Minibinder substitutions against a probable chorismate pyruvate-lyase

The target is a probable chorismate pyruvate-lyase from Gilvimarinus.

Target sequence: MPKTLRPWLLDSGSLTAKLRRLSVGQLSVEILRQSWGRPRLSEARALGCKPNQACLIREVVLQGPGQMPWVYARSLFPAPSLTGALRHLRQLDNRPLGGYLFSHPNLGRSPISIAAIPPYTGVPDQLQKQQLLWGRRSIFGLYGRHILVSEVFLPGFVTRVSGDQRP

The site includes a target strand running from Ser113 to Ala116, along with nonpolar surface at Pro118, Leu132 and Trp134. A second patch surrounds Leu41 with Arg38, Arg40 and Arg45, and the target's N-terminus contributes Met1 and Arg6. The binder is a 72-residue minibinder that meets this site with its strands and a helix.

Starting binder sequence: MIEADNMVFFEDGKILSVIQTLYNYDEKTGKLSTKKFRKSRTLKKGDSEDEVVLELIKKLDKLYEEQVKKWQ

In silico complex, binder last:
Amino acid sequence: MPKTLRPWLLDSGSLTAKLRRLSVGQLSVEILRQSWGRPRLSEARALGCKPNQACLIREVVLQGPGQMPWVYARSLFPAPSLTGALRHLRQLDNRPLGGYLFSHPNLGRSPISIAAIPPYTGVPDQLQKQQLLWGRRSIFGLYGRHILVSEVFLPGFVTRVSGDQRP
Amino acid sequence: MIEADNMVFFEDGKILSVIQTLYNYDEKTGKLSTKKFRKSRTLKKGDSEDEVVLELIKKLDKLYEEQVKKWQ
């Protein structure tokens, strides 16, 4: 793990807010997928749901200046979680999920888990790289409902934050 | 259906650990089985954490292959 990336992996605040500051407001969202599906087995275990639980799966790329891919984000919303107060998350469109979640003072969050993602695995094909990637996962709780969010920091971001630390 | 993940931990600021968790789900019975393997290494000055993690994962992948055979 690059030393410059470590504070980003471990930050318990809004990643979206930090990325907006770093990009000087030039952060955008590209939706890669938003469809119903089954969780991965590790995701089902983390959410405490059955492996066959239908989840809304949202995959986006958070893009920095020049539409540089910075973060791949994968969010899972078990069907029971998309009821009542959170039912509108099905219609988030291009809005960052983090902006919505962190607007709630009663937001709960699990400890951050750090994952190592070997080359050519763990991200959509168009984002796969020859290098090790680093990611994190959290369970968010709101109104008694749970949402899983995973984020993978892409090479363009690592280069950006490592370049900013050079004299 | 068999899946694995690699979670990374830093202990005492010196020890890099990887826990690989294997998940085996039997669709017919609805049973989910898990197995965890851990490999660790003390970091030295100048070590590349990325290279150390990849080395540990390679060792863990061998145990993964053995465990998959046991489940089949």
């Amino acid at each position: 793990m690059p030393k410059t990336l470590r504070p980003w992996l471990l930050d318990s605040g809004s990643l979206t807010a930090k990325l907006r500051r770093l990009s000087v407001g030039q952060l955008s969202v590209e939706i890669l997928r938003q469809s119903w599906g089954r969780p991965r087995l590790s995701e089902a275990r983390a959410l405490g749901c059955k492996p066959n639980q239908a989840c809304l799966i949202r995959e986006v790329v958070l893009q920095g200046p020049g539409q540089m891919p910075w973060v791949y984000a994968r969010s899972l919303f078990p069907a029971p979680s998309l009821t009542g107060a959170l039912r509108h998350l099905r219609q988030l469109d291009n809005r960052p999920l983090g902006g919505y979640l962190f607007s709630h003072p009663n937001l709960g969050r699990s400890p951050i888990s750090i994952a190592a993602i070997p080359p050519y695995t763990g991200v959509p094909d168009q984002l796969q790289k020859q290098q090790l990637l680093w990611g994190r996962r959290s369970i968010f709780g709101l109104y008694g409902r749970h949402i899983l969010v995973s984020e993978v920091f892409l090479p363009g971001f690592v280069t950006r934050v490592s370049g900013d630390q050079r004299p | 259906m068999i899946e694995a993940d690699n979670m990374v931990f830093f202990e005492d600021g010196k020890i890099l650990s990887v826990i690989q968790t294997l998940y085996n789900y039997d669709e017919k019975t609805g049973k989910l089985s898990t197995k965890k393997f851990r490999k660790s290494r003390t970091l030295k000055k100048g070590d590349s954490e990325d290279e150390v993690v990849l080395e540990l994962i390679k060792k863990l992948d061998k145990l993964y292959e053995e465990q998959v055979k046991k489940w089949q």

All structures and binding effects here are computed rather than measured, and may be mistaken. Each step makes substitutions in the binder and is compared with the baseline, the best design up to that point.

Step 1. V8F in the first strand and D50L in the helix are predicted to impair binding greatly. Binder Val8 makes a backbone hydrogen bond with target Ile114, and binder Asp50 hydrogen-bonds to target Trp134 and the Met1 backbone. These bonds disappear, as does the one between binder Asn6 and target Ala116, and Leu50 lies against target Pro119 and Leu132. Added bulk or the missing carboxylate could be unseating the strand.

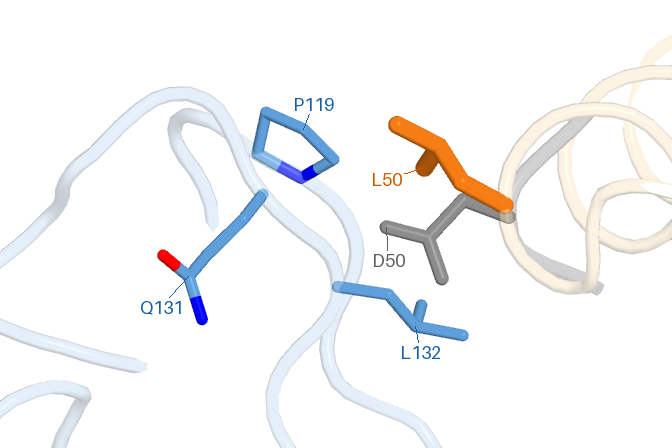
D50L near target Pro119, Gln131 and Leu132, with the old binder laid onto the new pose, the old side chain gray, the new one orange and target residues blue. Only one of the repeated predictions is pictured each time, with dashes for its possible hydrogen bonds; some don't hold up in repeat predictions, and the text doesn't count them.

Step 2. Y25E in the second strand and E49M in the helix leave predicted affinity about the same, so the baseline stays. Glu25 touches target Leu41 and Pro51, as the tyrosine does. Met49 gives up a salt bridge to target Arg6 and rests against target Met1, while binder Glu27 loses its bridge to target Arg38. Neither charge pair appears essential.

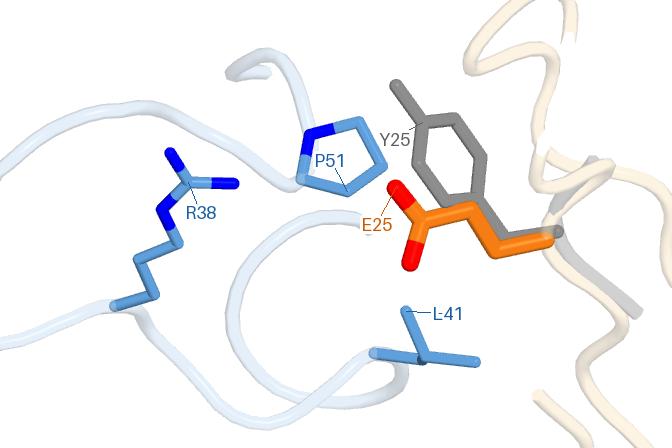
Y25E with target Arg38, Leu41 and Pro51.

Step 3. Y23E in the second strand, with E49D, scores level with the baseline and is not kept. Glu23 loses the tyrosine's contact with target Ser42, but stays against target Leu41 and forms a salt bridge with target Arg45. The shorter Asp49 still reaches target Arg6. The added charge pairing brings no evident net gain.

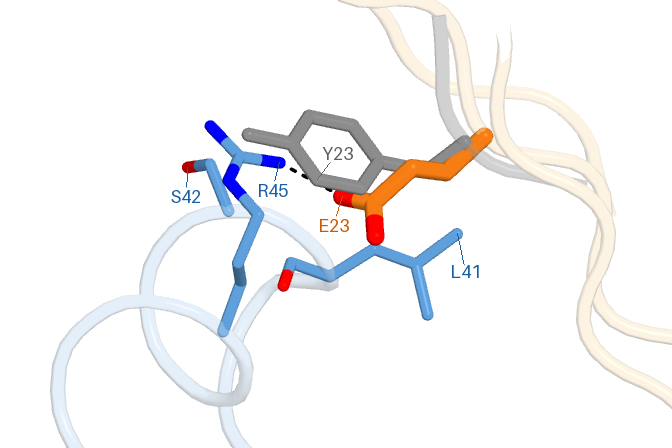
Y23E with target Leu41, Ser42 and Arg45.

Step 4. N6I in the first strand and E27D in a loop are strongly disfavored by the calculation. Ile6 keeps the backbone bond to target Ala116 and adds contact with target Pro118, and Asp27 preserves the salt bridge to target Arg38. Binder Val8 comes away from target Ala116, but such modest changes do not explain the large drop.

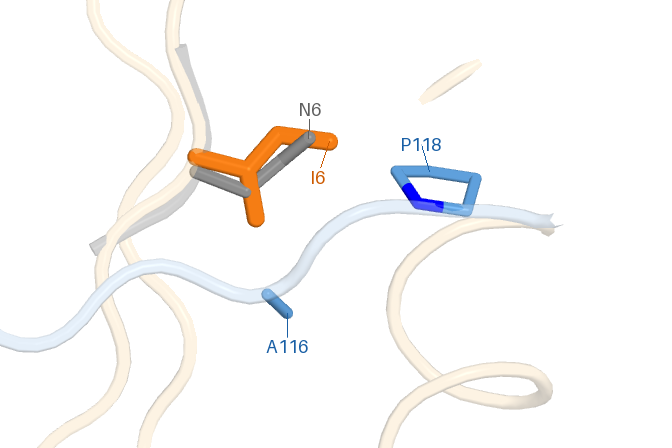
N6I beside target Ala116 and Pro118.

Step 5. Y23I and E49V make little difference to predicted binding and are set aside. Ile23 covers the same target residues as the tyrosine, Leu41, Ser42 and Arg45, so a ring seems unnecessary here. Val49 trades the glutamate's polar bonds for nonpolar contact with target Trp134. Binder Lys36 also ends up near the similarly charged target Arg45.

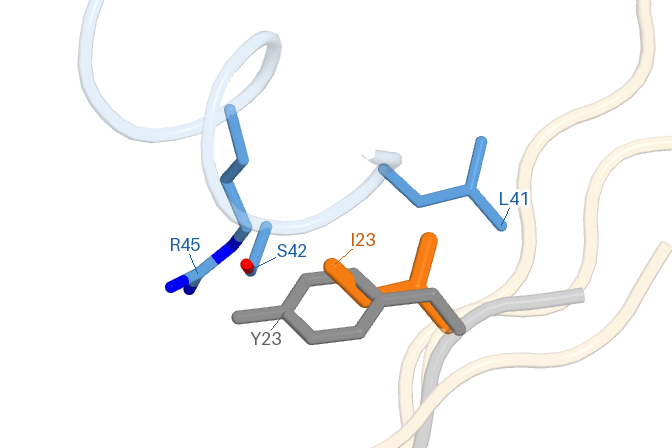
Y23I with target Leu41, Ser42 and Arg45.

Step 6. With F10M in the first strand and D50L, the design is much less likely to bind, by the model. Binder Phe10 touches target Met1, whereas its replacement finds no stable partner. Leu50 cannot make the aspartate's hydrogen bonds and shifts to target Pro119 and Gln131. The backbone bonds to target Ile114 and Ala116 vanish as in step 1, which casts suspicion on the shared D50L without isolating it.

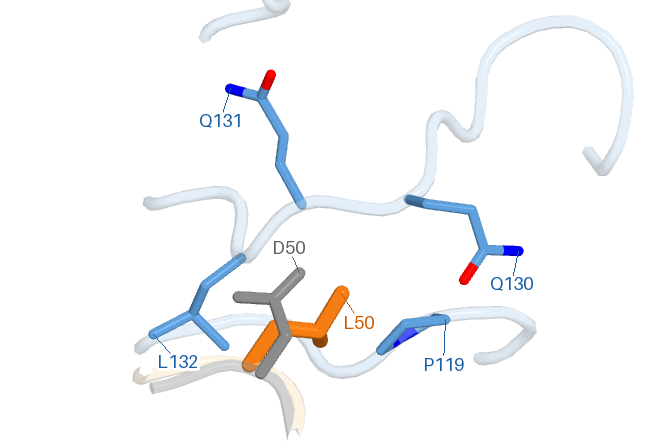
D50L near target Pro119, Gln130, Gln131 and Leu132, with the old binder laid onto the new pose.

Step 7. M1Y at the start of the first strand and E49W score about the same as the baseline, which stands. Tyr1 retains contact with target Leu41 and adds a hydrogen bond to target Arg38. Trp49 spreads over target Met1, Arg6 and Trp134 but forms no salt bridge. Binder Phe10 and Asp50 each lose some packing, so gains and losses may cancel.

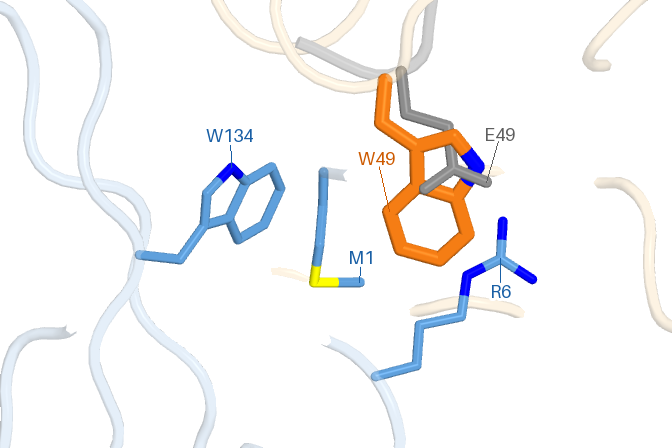
E49W with target Met1, Arg6 and Trp134.

Step 8. M7T and F10L, both in the first strand, are predicted to improve binding, and both enter the baseline. Binder Met7 lies against target Ala115, while Thr7 only grazes target Ser113 and Ile114. Binder Leu10 gives up the phenylalanine's contact with target Met1 and just brushes target Arg6. Binder Asp50 also loses its bond to target Met1, so the contacts do not account for the gain. Threonine's general preference for strands might contribute.

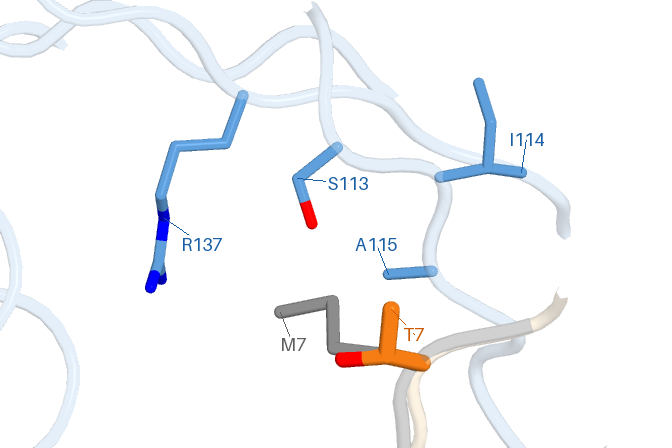
M7T with target Ser113, Ile114, Ala115 and Arg137.

Step 9. T34I and K36E, in the third strand, leave predicted affinity essentially unchanged and are not adopted. Binder Thr34 scarcely reaches target Arg45, and binder Lys36 has no lasting contact. Ile34 now rests against that arginine while Glu36 pairs with its charge. As in step 3, complementing target Arg45 yields no clear benefit.

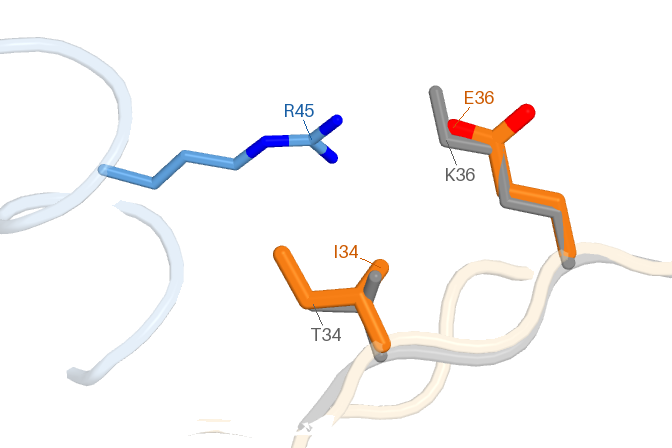
T34I and K36E around target Arg45.

Step 10. E3K in the first strand and Y23Q score far below the baseline. Binder Glu3 lies against target Arg40 and Leu41 and hydrogen-bonds to the Leu41 backbone, with binder Tyr23 on the same patch. The variant cannot be placed reliably, so its contacts are unknown. A lysine could plausibly forfeit that bond and be repelled by the nearby arginines.

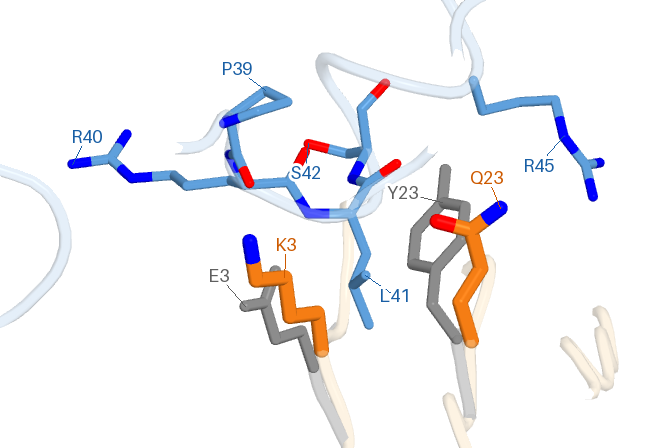
Y23Q and E3K, laid onto the earlier design's pose, near target Pro39, Arg40, Leu41, Ser42 and Arg45.

Step 11. With E3M and T34E, predicted affinity decreases sharply. Met3 still touches target Arg40 and Leu41 but lacks the hydrogen bond to the Leu41 backbone, while Glu34 gains a salt bridge to target Arg45. Together with step 10, this suggests that packing cannot replace the carboxylate of binder Glu3, although neither step changes it alone.

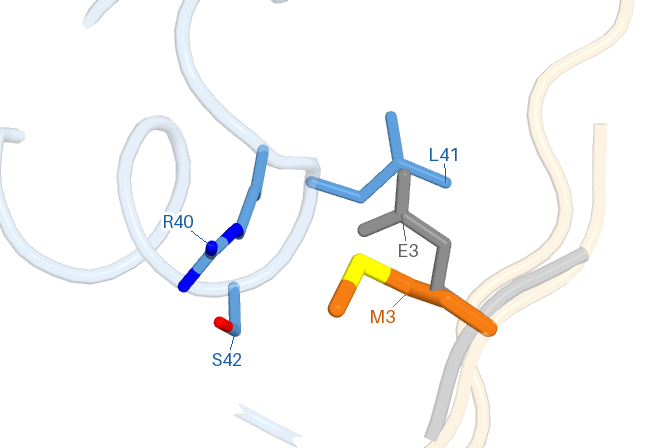
E3M with target Arg40, Leu41 and Ser42.

Step 12. N6F, with S17A in the second strand, is neither favored nor disfavored by the calculation, and the baseline holds. Phe6 keeps the backbone bond to target Ala116 and reaches target Pro118, which binder Ile57 no longer touches. One nonpolar contact may simply replace another. Binder position 17 has no consistent target contact in either form.

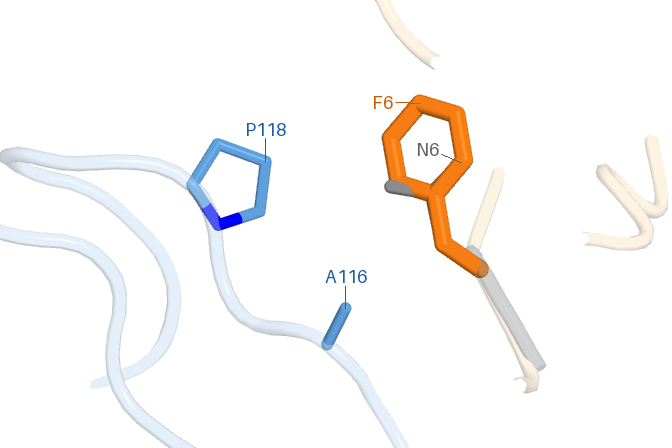
N6F beside target Ala116 and Pro118.

Step 13. L10F and Y25F are predicted to impair binding. Restored Phe10 touches target Met1 again, and binder Asp50 recovers the contacts lost in step 8. Phe25 meets target Leu41 and Pro51 just as tyrosine does. Since binder position 25 tolerates glutamate in step 2, the return to a ring at position 10 is the likelier cause, despite the added contacts.

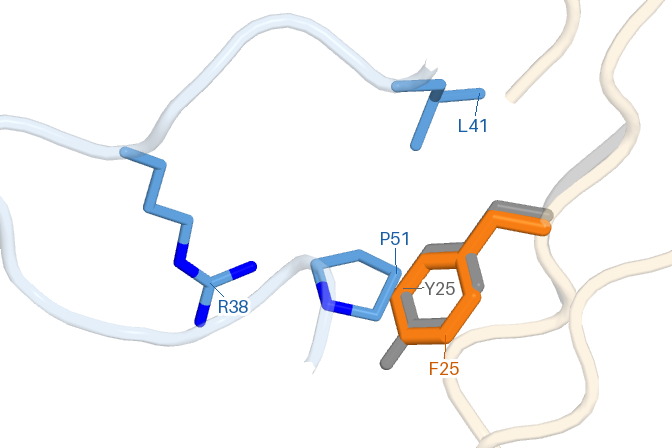
Y25F with target Arg38, Leu41 and Pro51.

Step 14. V8A and D50S make the design far less likely to bind, by the model. Ala8 still touches target Trp134 but loses contact with target Ala116 and the backbone bond to target Ile114. Ser50 stays against target Leu132 without the aspartate's hydrogen bond to target Trp134. Once more, replacing binder Asp50 coincides with disrupted strand pairing.

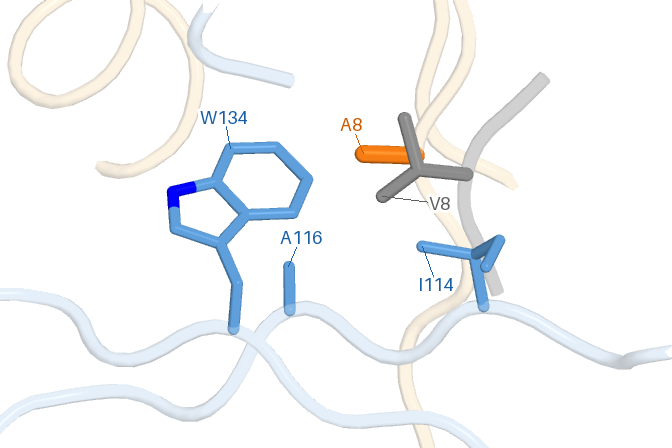
V8A with target Ile114, Ala116 and Trp134.

Step 15. With L16K in the second strand and T34I, predicted affinity increases, and both are carried forward. Binder Leu16 only skims target Met1, and Lys16 has no settled contact, so a charged side chain may suit this spot. Ile34 makes fuller contact with target Arg45 than threonine does. Elsewhere, binder Leu10 settles against target Leu10 and Ile114, and the backbone of binder Gly13 hydrogen-bonds to target Arg6. T34I brings no gain alongside K36E in step 9, so L16K or the combination may be responsible.

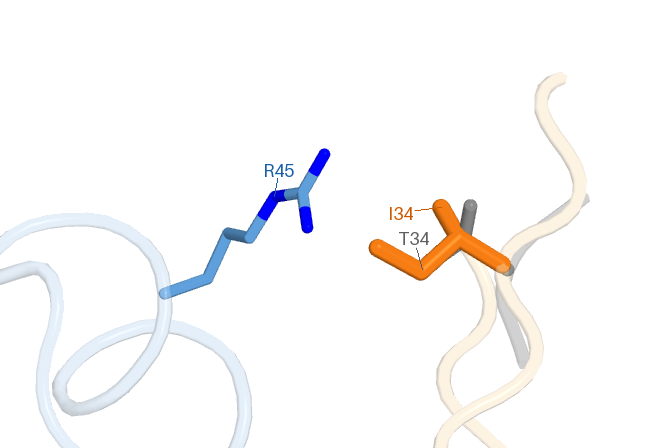
T34I beside target Arg45.

Step 16. N6F and V8A score on a par with the baseline and are not retained. Phe6 again adds contact with target Pro118, and Ala8 keeps both the valine's backbone bond to target Ile114 and its contact with target Trp134. Alanine is tolerated here with binder Asp50 present, which points toward D50S in step 14, though the designs also differ elsewhere.

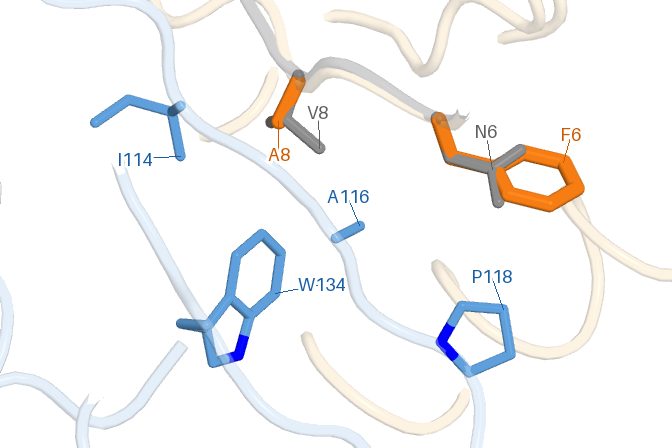
N6F and V8A with target Ile114, Ala116, Pro118 and Trp134.

The best design overall comes from step 15 and carries M7T, F10L, L16K and T34I. It scores far above the start, and its interface is modelled with confidence.

Final binder sequence: MIEADNTVFLEDGKIKSVIQTLYNYDEKTGKLSIKKFRKSRTLKKGDSEDEVVLELIKKLDKLYEEQVKKWQ

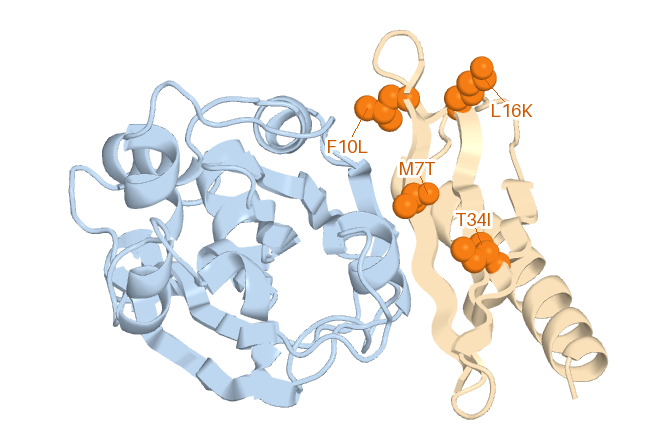
The final complex, with the target pale blue, the binder pale orange and side chains that differ from the start as orange spheres.

The predictions favor a binder whose first strand pairs with target Ala116 and Ile114 through the backbone at positions 6 and 8. Asparagine or phenylalanine serves at 6, and valine at 8, where alanine is tolerated in one setting. They also favor keeping two acidic side chains: binder Glu3, bonded to the backbone of target Leu41, and binder Asp50, bonded to target Trp134. Every variant replacing either scores far lower, though always with a second substitution.

Around this core, the calculation prefers binder Thr7 with Leu10, and Lys16 with Ile34. Nonpolar binder Val53, Leu54 and Ile57 cover the target surface at Leu132, Trp134 and Pro118, but are never varied. Binder positions 23, 25 and 49 accept quite different side chains, and extra salt bridges to target Arg45 show no predicted advantage. The changes to avoid are those that remove the acids at binder positions 3 and 50 or disturb the strand pairing, along with the pairs N6I with E27D and L10F with Y25F.